The target is the HTH-type transcriptional regulator SarZ from Bacilli: MVKPITLNEQLCFAIYKAQKQYNHFYSQALAPFKLTYPQYITLLSLYEHGTMSVKQVGQTLELDSGTLTPLMKRLEKDGWISRKRSTEDERRVDVSLTQKALDARDQILNMLDLAWS

The starting design is a 94-residue minibinder: SKQAIKVLEAFIEVLEKLKPYIKSGKKEIIQKIIALLKDAMSEFLSPRKKKEKFEKLVEEIEELFEELKKENDADKAIELMEKIIEKLKKIKNN

Here is the predicted structure of the unmutated complex.
């Protein structure tokens, strides 16, 4: 790797390194749950707000449909969420936490504390 | 933990490299970087904010970031950044 030589290059490299360290920290902290960071923040939102529509999840997390759809499918497949079409509006899909997710709530909410220790 | 310390060191380095860039006249880009750093740090430091030993220190860091986001004077911004760096080092070393 060529050593940075300008002020702008030094700042850009520092930002790159910070993102790498940040991602690594969360990846290791989330590994026991087999969760990615986007999956983790999805669960946090559901713990805070309760049942949300898929649209509300996307808006809250600022995720587009191309990212959101695979994310929801993986969370459901792994048993973290349940998706159910609304009886009031068949175009709306509601996302709820499963019992697995409810049982794991304290562990997930405290996982950063453990990673810091 | 080793990983948490490495994240703190990396945040400190970003702030250190940002200081000489403050006087470059690229204020809009700098403000975007500061806003992103604040958000990432707030999330990352949330466990320490829950601990009585660190609660005030993290709150002071958050307040300094809010002041930094509003600051238009380069020398004052550098002072605020140095204060943030000092407090992050205290978290890193304890």
């Amino acid at each position: 790797m060529v050593k940075p030589i300008t002020l702008n290059e030094q700042l850009c490299f520092a930002i790159y390194k910070a993102q790498k360290q940040y991602n690594h920290f969360y990846s290791q902290a989330l590994a026991p749950f087999k969760l990615t960071y986007p999956q983790y923040i999805t669960l946090l939102s559901l713990y805070e707000h309760g049942t949300m529509s898929v649209k509300q999840v996307g808006q809250t997390l600022e995720l587009d449909s191309g990212t959101l759809t695979p994310l929801m499918k993986r969370l459901e497949k792994d048993g973290w969420i349940s998706r159910k079409r609304s009886t009031e509006d068949e175009r709306r899909v509601d996302v709820s936490l499963t019992q697995k997710a409810l049982d794991a709530r304290d562990q997930i909410l405290n996982m950063l504390d453990l990673a810091w220790s | 933990s080793k990983q948490a310390i490495k994240v703190l060191e990396a945040f400190i380095e970003v702030l250190e490299k940002l200081k000489p860039y403050i006087k470059s006249g690229k204020k809009e880009i700098i403000q975007k970087i500061i806003a992103l750093l604040k958000d990432a740090m707030s999330e990352f430091l949330s466990p320490r904010k829950k601990k009585e030993k660190f609660e005030k220190l993290v709150e002071e860091i958050e307040e300094l970031f809010e002041e930094l986001k509003k600051e238009n004077d380069a020398d004052k911004a550098i002072e605020l950044m140095e204060k943030i760096i000092e407090k992050l080092k205290k978290i890193k070393n304890n």

The site follows a target helix from Leu7 to Gln28 and includes patches around Tyr37 and Trp116. All structures and binding effects here are computed predictions, not laboratory measurements. Each trial mutates the incumbent, the best binder so far.

What follows from p.Leu8Gln + p.Phe11Leu + p.Ile91Val, when binder Leu8 and Ile91 touch target Trp116 and binder Phe11 meets target Tyr22? A large predicted loss, with no reliable placement of the binder. Smaller or more polar side chains may cover these rings poorly.

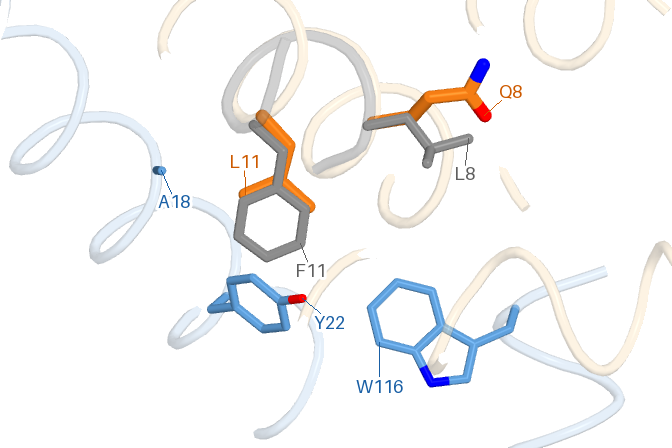
Mutations p.Phe11Leu + p.Leu8Gln (old side chains gray, new orange) near target Ala18, Tyr22 and Trp116 (blue). In every panel, a dashed line is a polar contact in that particular model; the text counts only contacts that most of the models share.

Binder Ala4 and Arg48 also touch target Trp116, while binder Lys50 grazes target Asp113. How does p.Ala4Gly + p.Arg48Gln + p.Lys50Met fare? It is predicted to weaken binding greatly. No convincing complex forms, perhaps because glycine removes a methyl contact and loosens the helix.

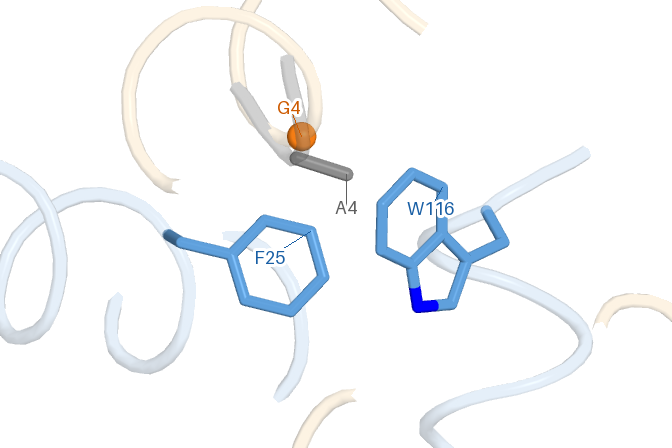
Mutation p.Ala4Gly near target Phe25 and Trp116.

What about p.Val7Leu + p.Phe44Gln, where the valine meets target Gln21 and Phe25, and the phenylalanine meets target Phe25 and Trp116? The predicted loss is large and the binding mode uncertain. Glutamine is probably a poor substitute for a ring among aromatic neighbours.

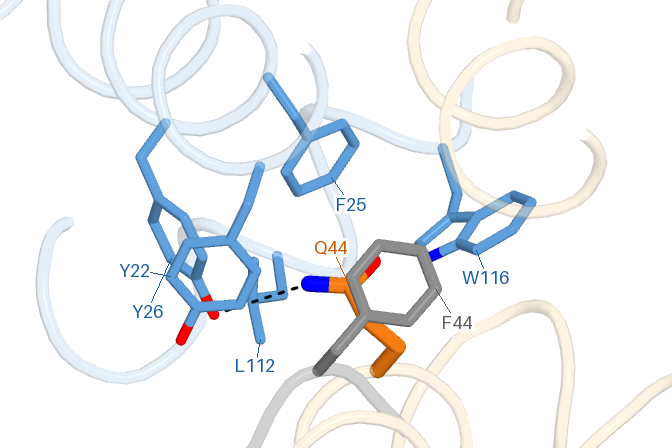
Mutation p.Phe44Gln near target Phe25, Tyr26 and Trp116.

Binder Val14 rests on target Ala14 and Ile15, and binder Phe44 and Leu45 on target Trp116. What does p.Val14Gln + p.Phe44Tyr + p.Leu45Tyr do? Predicted binding weakens sharply, leaving no dependable pose. Each mutation adds a polar group, which may be costly to bury.

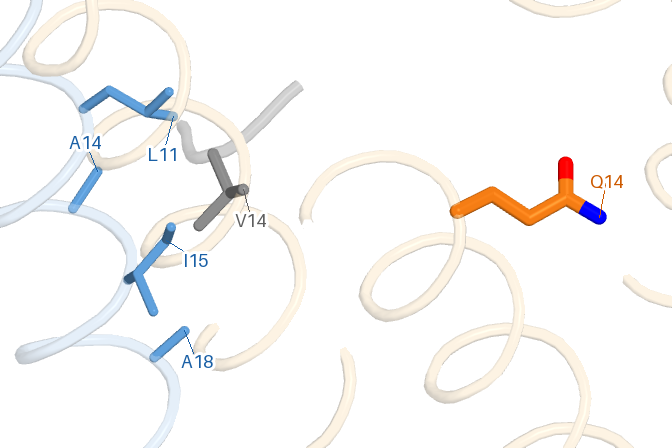
Mutation p.Val14Gln, laid onto the incumbent's pose, near target Ala14 and Ile15.

What if the replacements are all nonpolar, as in p.Val14Leu + p.Leu18Met + p.Leu45Phe, which also alters a leucine touching target Leu11? The result is a predicted loss. Positions 14 and 45 keep their partners, but binder Met18 hardly reaches target Leu11 and binder Glu13 leaves target Ala14, suggesting a looser fit.

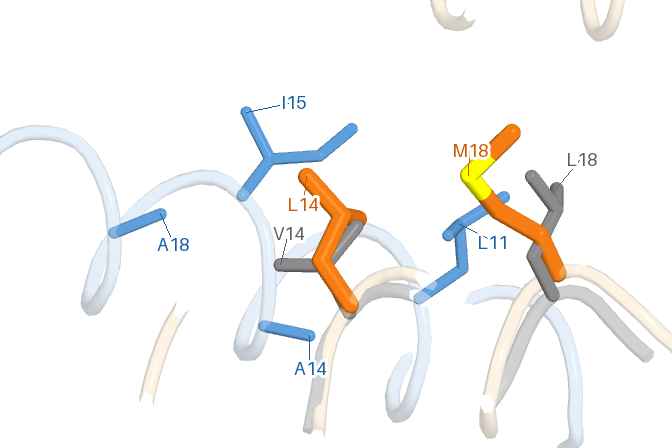
Mutations p.Val14Leu + p.Leu18Met near target Leu11, Ala14 and Ile15.

How does p.Pro20Phe + p.Arg48Gln + p.Lys50Arg compare, changing residues beside target Leu7, Trp116 and Asp113, respectively? Predicted binding is essentially unchanged, so the starting design stays. Binder Gln48 still touches target Trp116, and binder Arg50 forms a salt bridge with target Asp113, but the new phenylalanine only skims target Leu7. These effects may cancel.

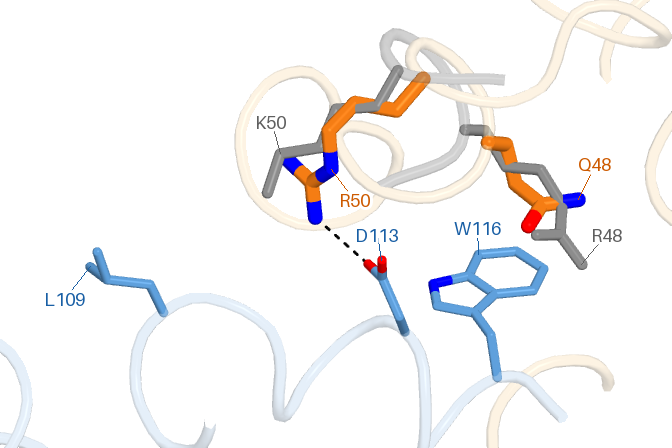
Mutations p.Lys50Arg + p.Arg48Gln near target Asp113 and Trp116.

Binder Glu13 forms a salt bridge with target Lys17. What happens when p.Glu13Gln + p.Val14Phe + p.Phe44Met changes it along with the residues against target Ile15 and Phe25? There is a large predicted loss and no trustworthy pose. Lost charge, crowding at 14 and the missing ring at 44 could each contribute.

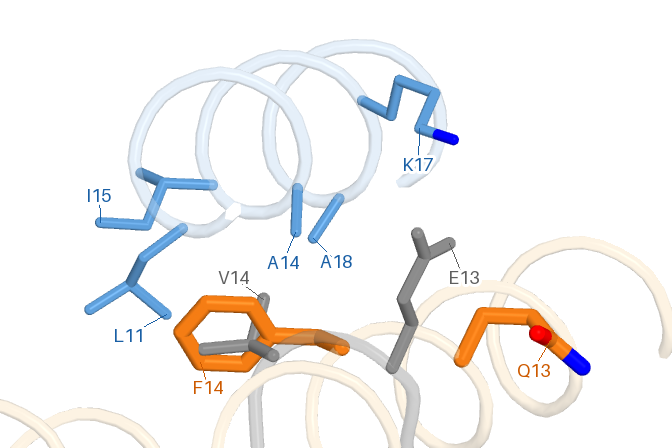
Mutations p.Val14Phe + p.Glu13Gln near target Ala14, Ile15 and Lys17.

Binder Ala40 grazes target Tyr22, while binder Glu43 hydrogen-bonds to target Tyr22 and Tyr37 and touches Tyr26. Where does p.Ala40Gln + p.Glu43Met lead? To a predicted gain and a new incumbent. The glutamine hydrogen-bonds to target Gln19 and lies against Tyr22, while the methionine meets target Tyr37 and Leu44. Longer reach at 40 and less buried charge at 43 may outweigh the lost bonds.

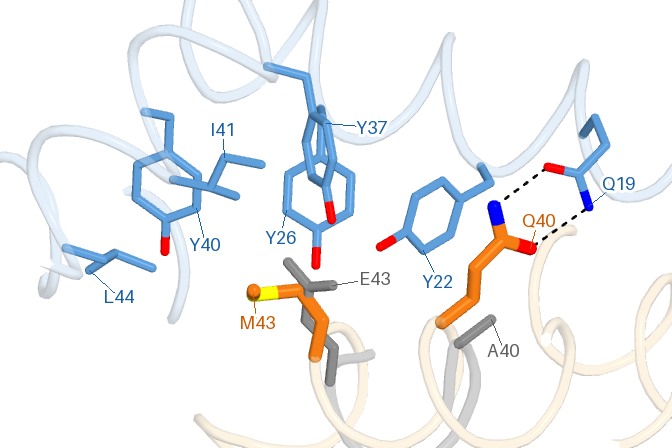
Mutations p.Glu43Met + p.Ala40Gln near target Gln19, Tyr22, Tyr37 and Leu44.

What comes of p.Gln3Leu + p.Gln40Ala + p.Met43Glu, which reverses that pair and replaces a glutamine that hydrogen-bonds to target Gln21 and touches His24 and Phe25? Binding is predicted to weaken greatly. The glutamate regains its tyrosine bonds, but the leucine sits against target His24 and Gln28, and the bonds to target Gln19 and Gln21 vanish, plausibly costing more.

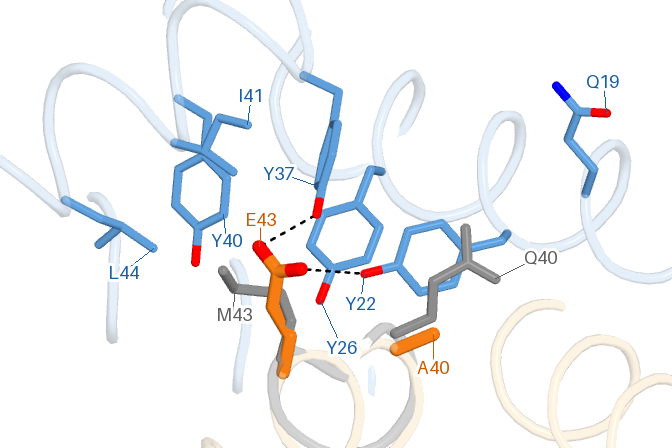
Mutations p.Met43Glu + p.Gln40Ala near target Gln19, Tyr22 and Tyr37.

Binder Val7 contacts target Gln21, Tyr22 and Phe25, binder Val14 contacts target Ala14 and Ile15, and binder Leu36 brushes target Gln19. How does p.Val7Tyr + p.Val14Ile + p.Leu36Tyr turn out? It brings a large predicted loss, with no settled placement. The extra bulk may hold the helices apart.

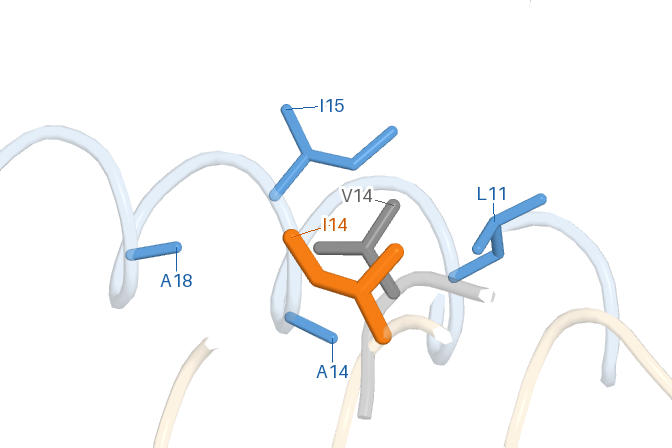
Mutation p.Val14Ile near target Ala14 and Ile15.

Binder Pro20 touches target Leu7, binder Pro47 touches target Trp116, and binder Lys49 has no regular partner. What does p.Pro20Glu + p.Pro47Ile + p.Lys49Arg bring? It is predicted to strengthen binding and becomes the incumbent. The isoleucine spreads across target Phe25, Tyr26, Leu112, Asp113 and Trp116, the glutamate keeps target Leu7, and the arginine stays unengaged. Broader packing is a plausible cause, as is removing two prolines from helices, but the trial cannot separate them.

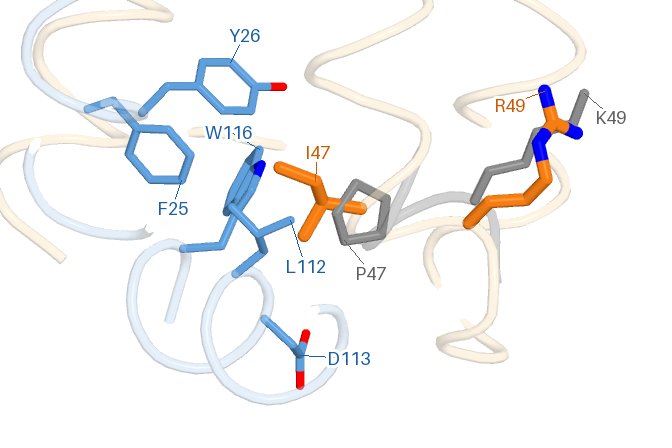
Mutations p.Pro47Ile + p.Lys49Arg with target Phe25, Tyr26, Leu112 and Trp116.

On this background, what is the effect of p.Leu36Ala + p.Gln40Ala + p.Met43Glu, whose old residues respectively graze target Ile15 and Gln19, bond to Gln19 and touch Leu44? It is a predicted loss. Those contacts disappear, and the glutamate lies against target Ile41, probably an uncomfortable place for a charge.

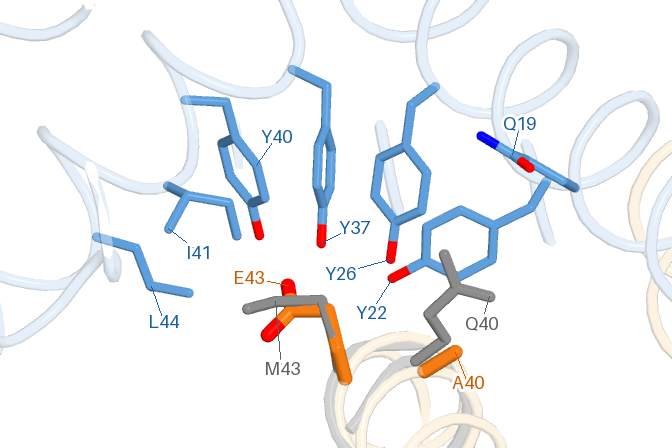
Mutations p.Met43Glu + p.Gln40Ala near target Gln19, Ile41 and Leu44.

Binder Phe11 meets target Tyr22, binder Tyr21 covers target Leu7, Asn8 and Leu11, and binder Phe44 meets target Phe25 and Trp116. How does p.Phe11Met + p.Tyr21Thr + p.Phe44Trp do? Predicted binding falls steeply. The methionine keeps its partner and the tryptophan adds target Tyr22 and Tyr26, yet the threonine misses target Asn8 and binder Met43 leaves target Leu44. A bigger ring may not repay thinner packing elsewhere.

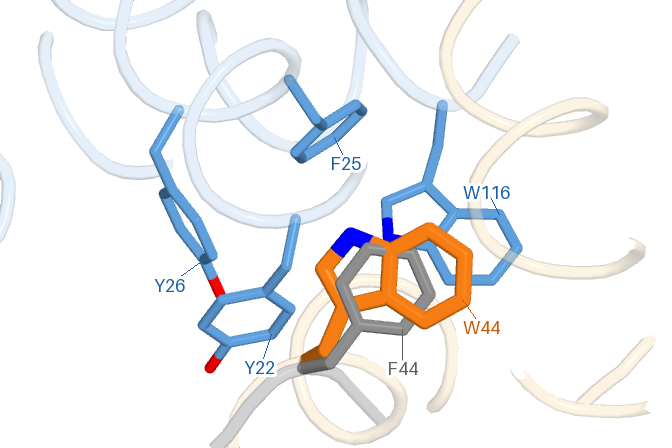
Mutation p.Phe44Trp near target Tyr22, Phe25, Tyr26 and Trp116.

What of p.Glu13Met + p.Leu18Trp + p.Phe44Met, replacing partners of target Lys17, Leu11 and Phe25, respectively? A large predicted loss follows, without a credible pose. Methionine can supply neither the salt bridge nor the ring, and tryptophan may be too big at 18.

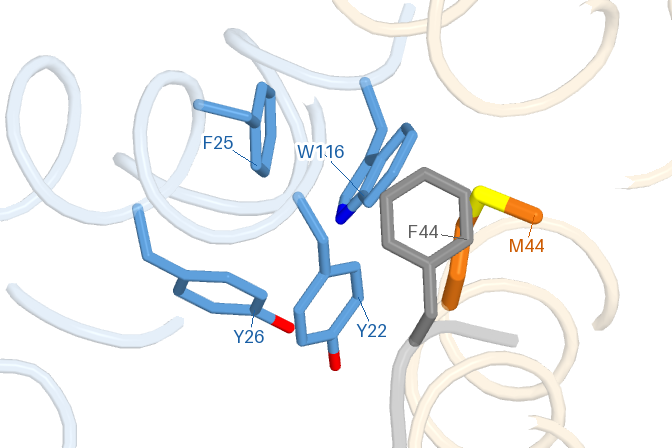
Mutation p.Phe44Met near target Phe25 and Trp116.

With binder Gln40 bonded to target Gln19 and binder Met43 against target Leu44, what does p.Gln40Pro + p.Met43Phe yield? It is predicted to weaken binding severely, although the phenylalanine reaches target Tyr26, Tyr37, Tyr40, Ile41 and Leu44. Proline gives up the hydrogen bond and may distort the helix, so the ring's own effect remains unknown.

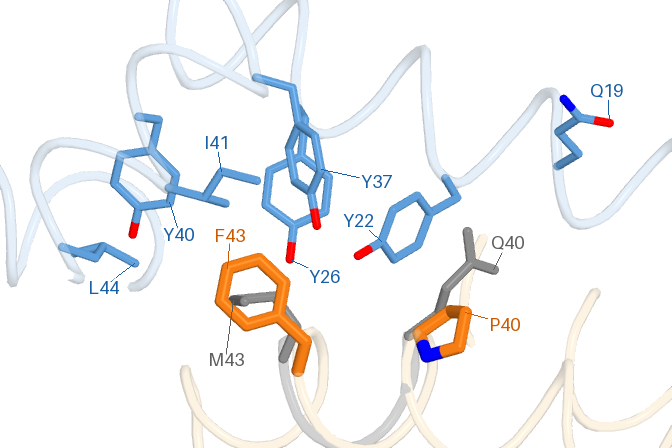
Mutations p.Met43Phe + p.Gln40Pro near target Gln19, Tyr37, Tyr40 and Leu44.

And how does p.Leu8Met + p.Val14Phe + p.Phe44Met fare, reshaping residues against target Trp116, Ile15 and Phe25, respectively? The predicted loss is large, and the binder cannot be placed reliably. All three remain nonpolar, suggesting that shape matters too.

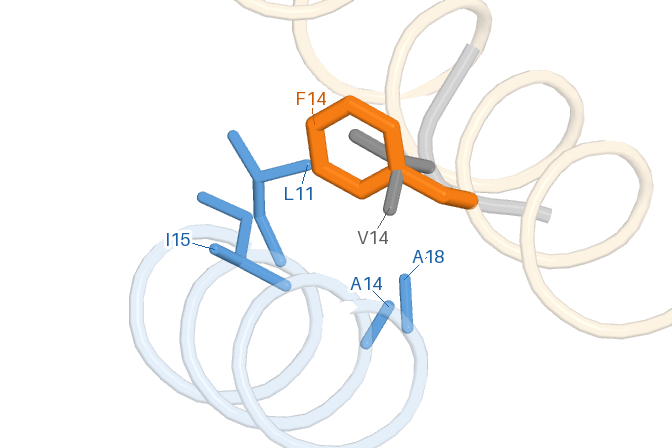
Mutation p.Val14Phe near target Leu11, Ala14, Ile15 and Ala18.

The best design carries p.Pro20Glu + p.Ala40Gln + p.Glu43Met + p.Pro47Ile + p.Lys49Arg, a large predicted gain over the start: SKQAIKVLEAFIEVLEKLKEYIKSGKKEIIQKIIALLKDQMSMFLSIRRKKEKFEKLVEEIEELFEELKKENDADKAIELMEKIIEKLKKIKNN

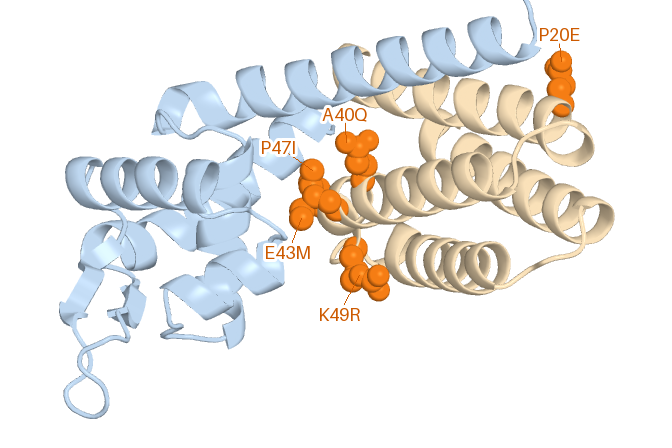
The final complex, with the target pale blue, the binder pale orange and the mutated side chains as orange spheres.

The predictions favor close nonpolar packing around target Tyr22, Phe25, Tyr26 and Trp116, supplied by binder Ala4, Leu8, Phe11, Phe44, Ile47 and Ile91. Along the target's long helix, they favor compact valines at binder positions 7 and 14, leucine at 18 and tyrosine at 21. Glutamine at 40 and methionine at 43 are preferred as a pair, reaching target Gln19 and Leu44. Modelled salt bridges link binder Glu13 to target Lys17, and binder Arg48 and Lys51 to target Asp113.

They disfavor replacing binder Phe44, enlarging the valines, putting polar groups into the nonpolar contacts, or introducing glycine or proline into the contacting helices. Because every trial combines mutations, each single-position preference remains an inference.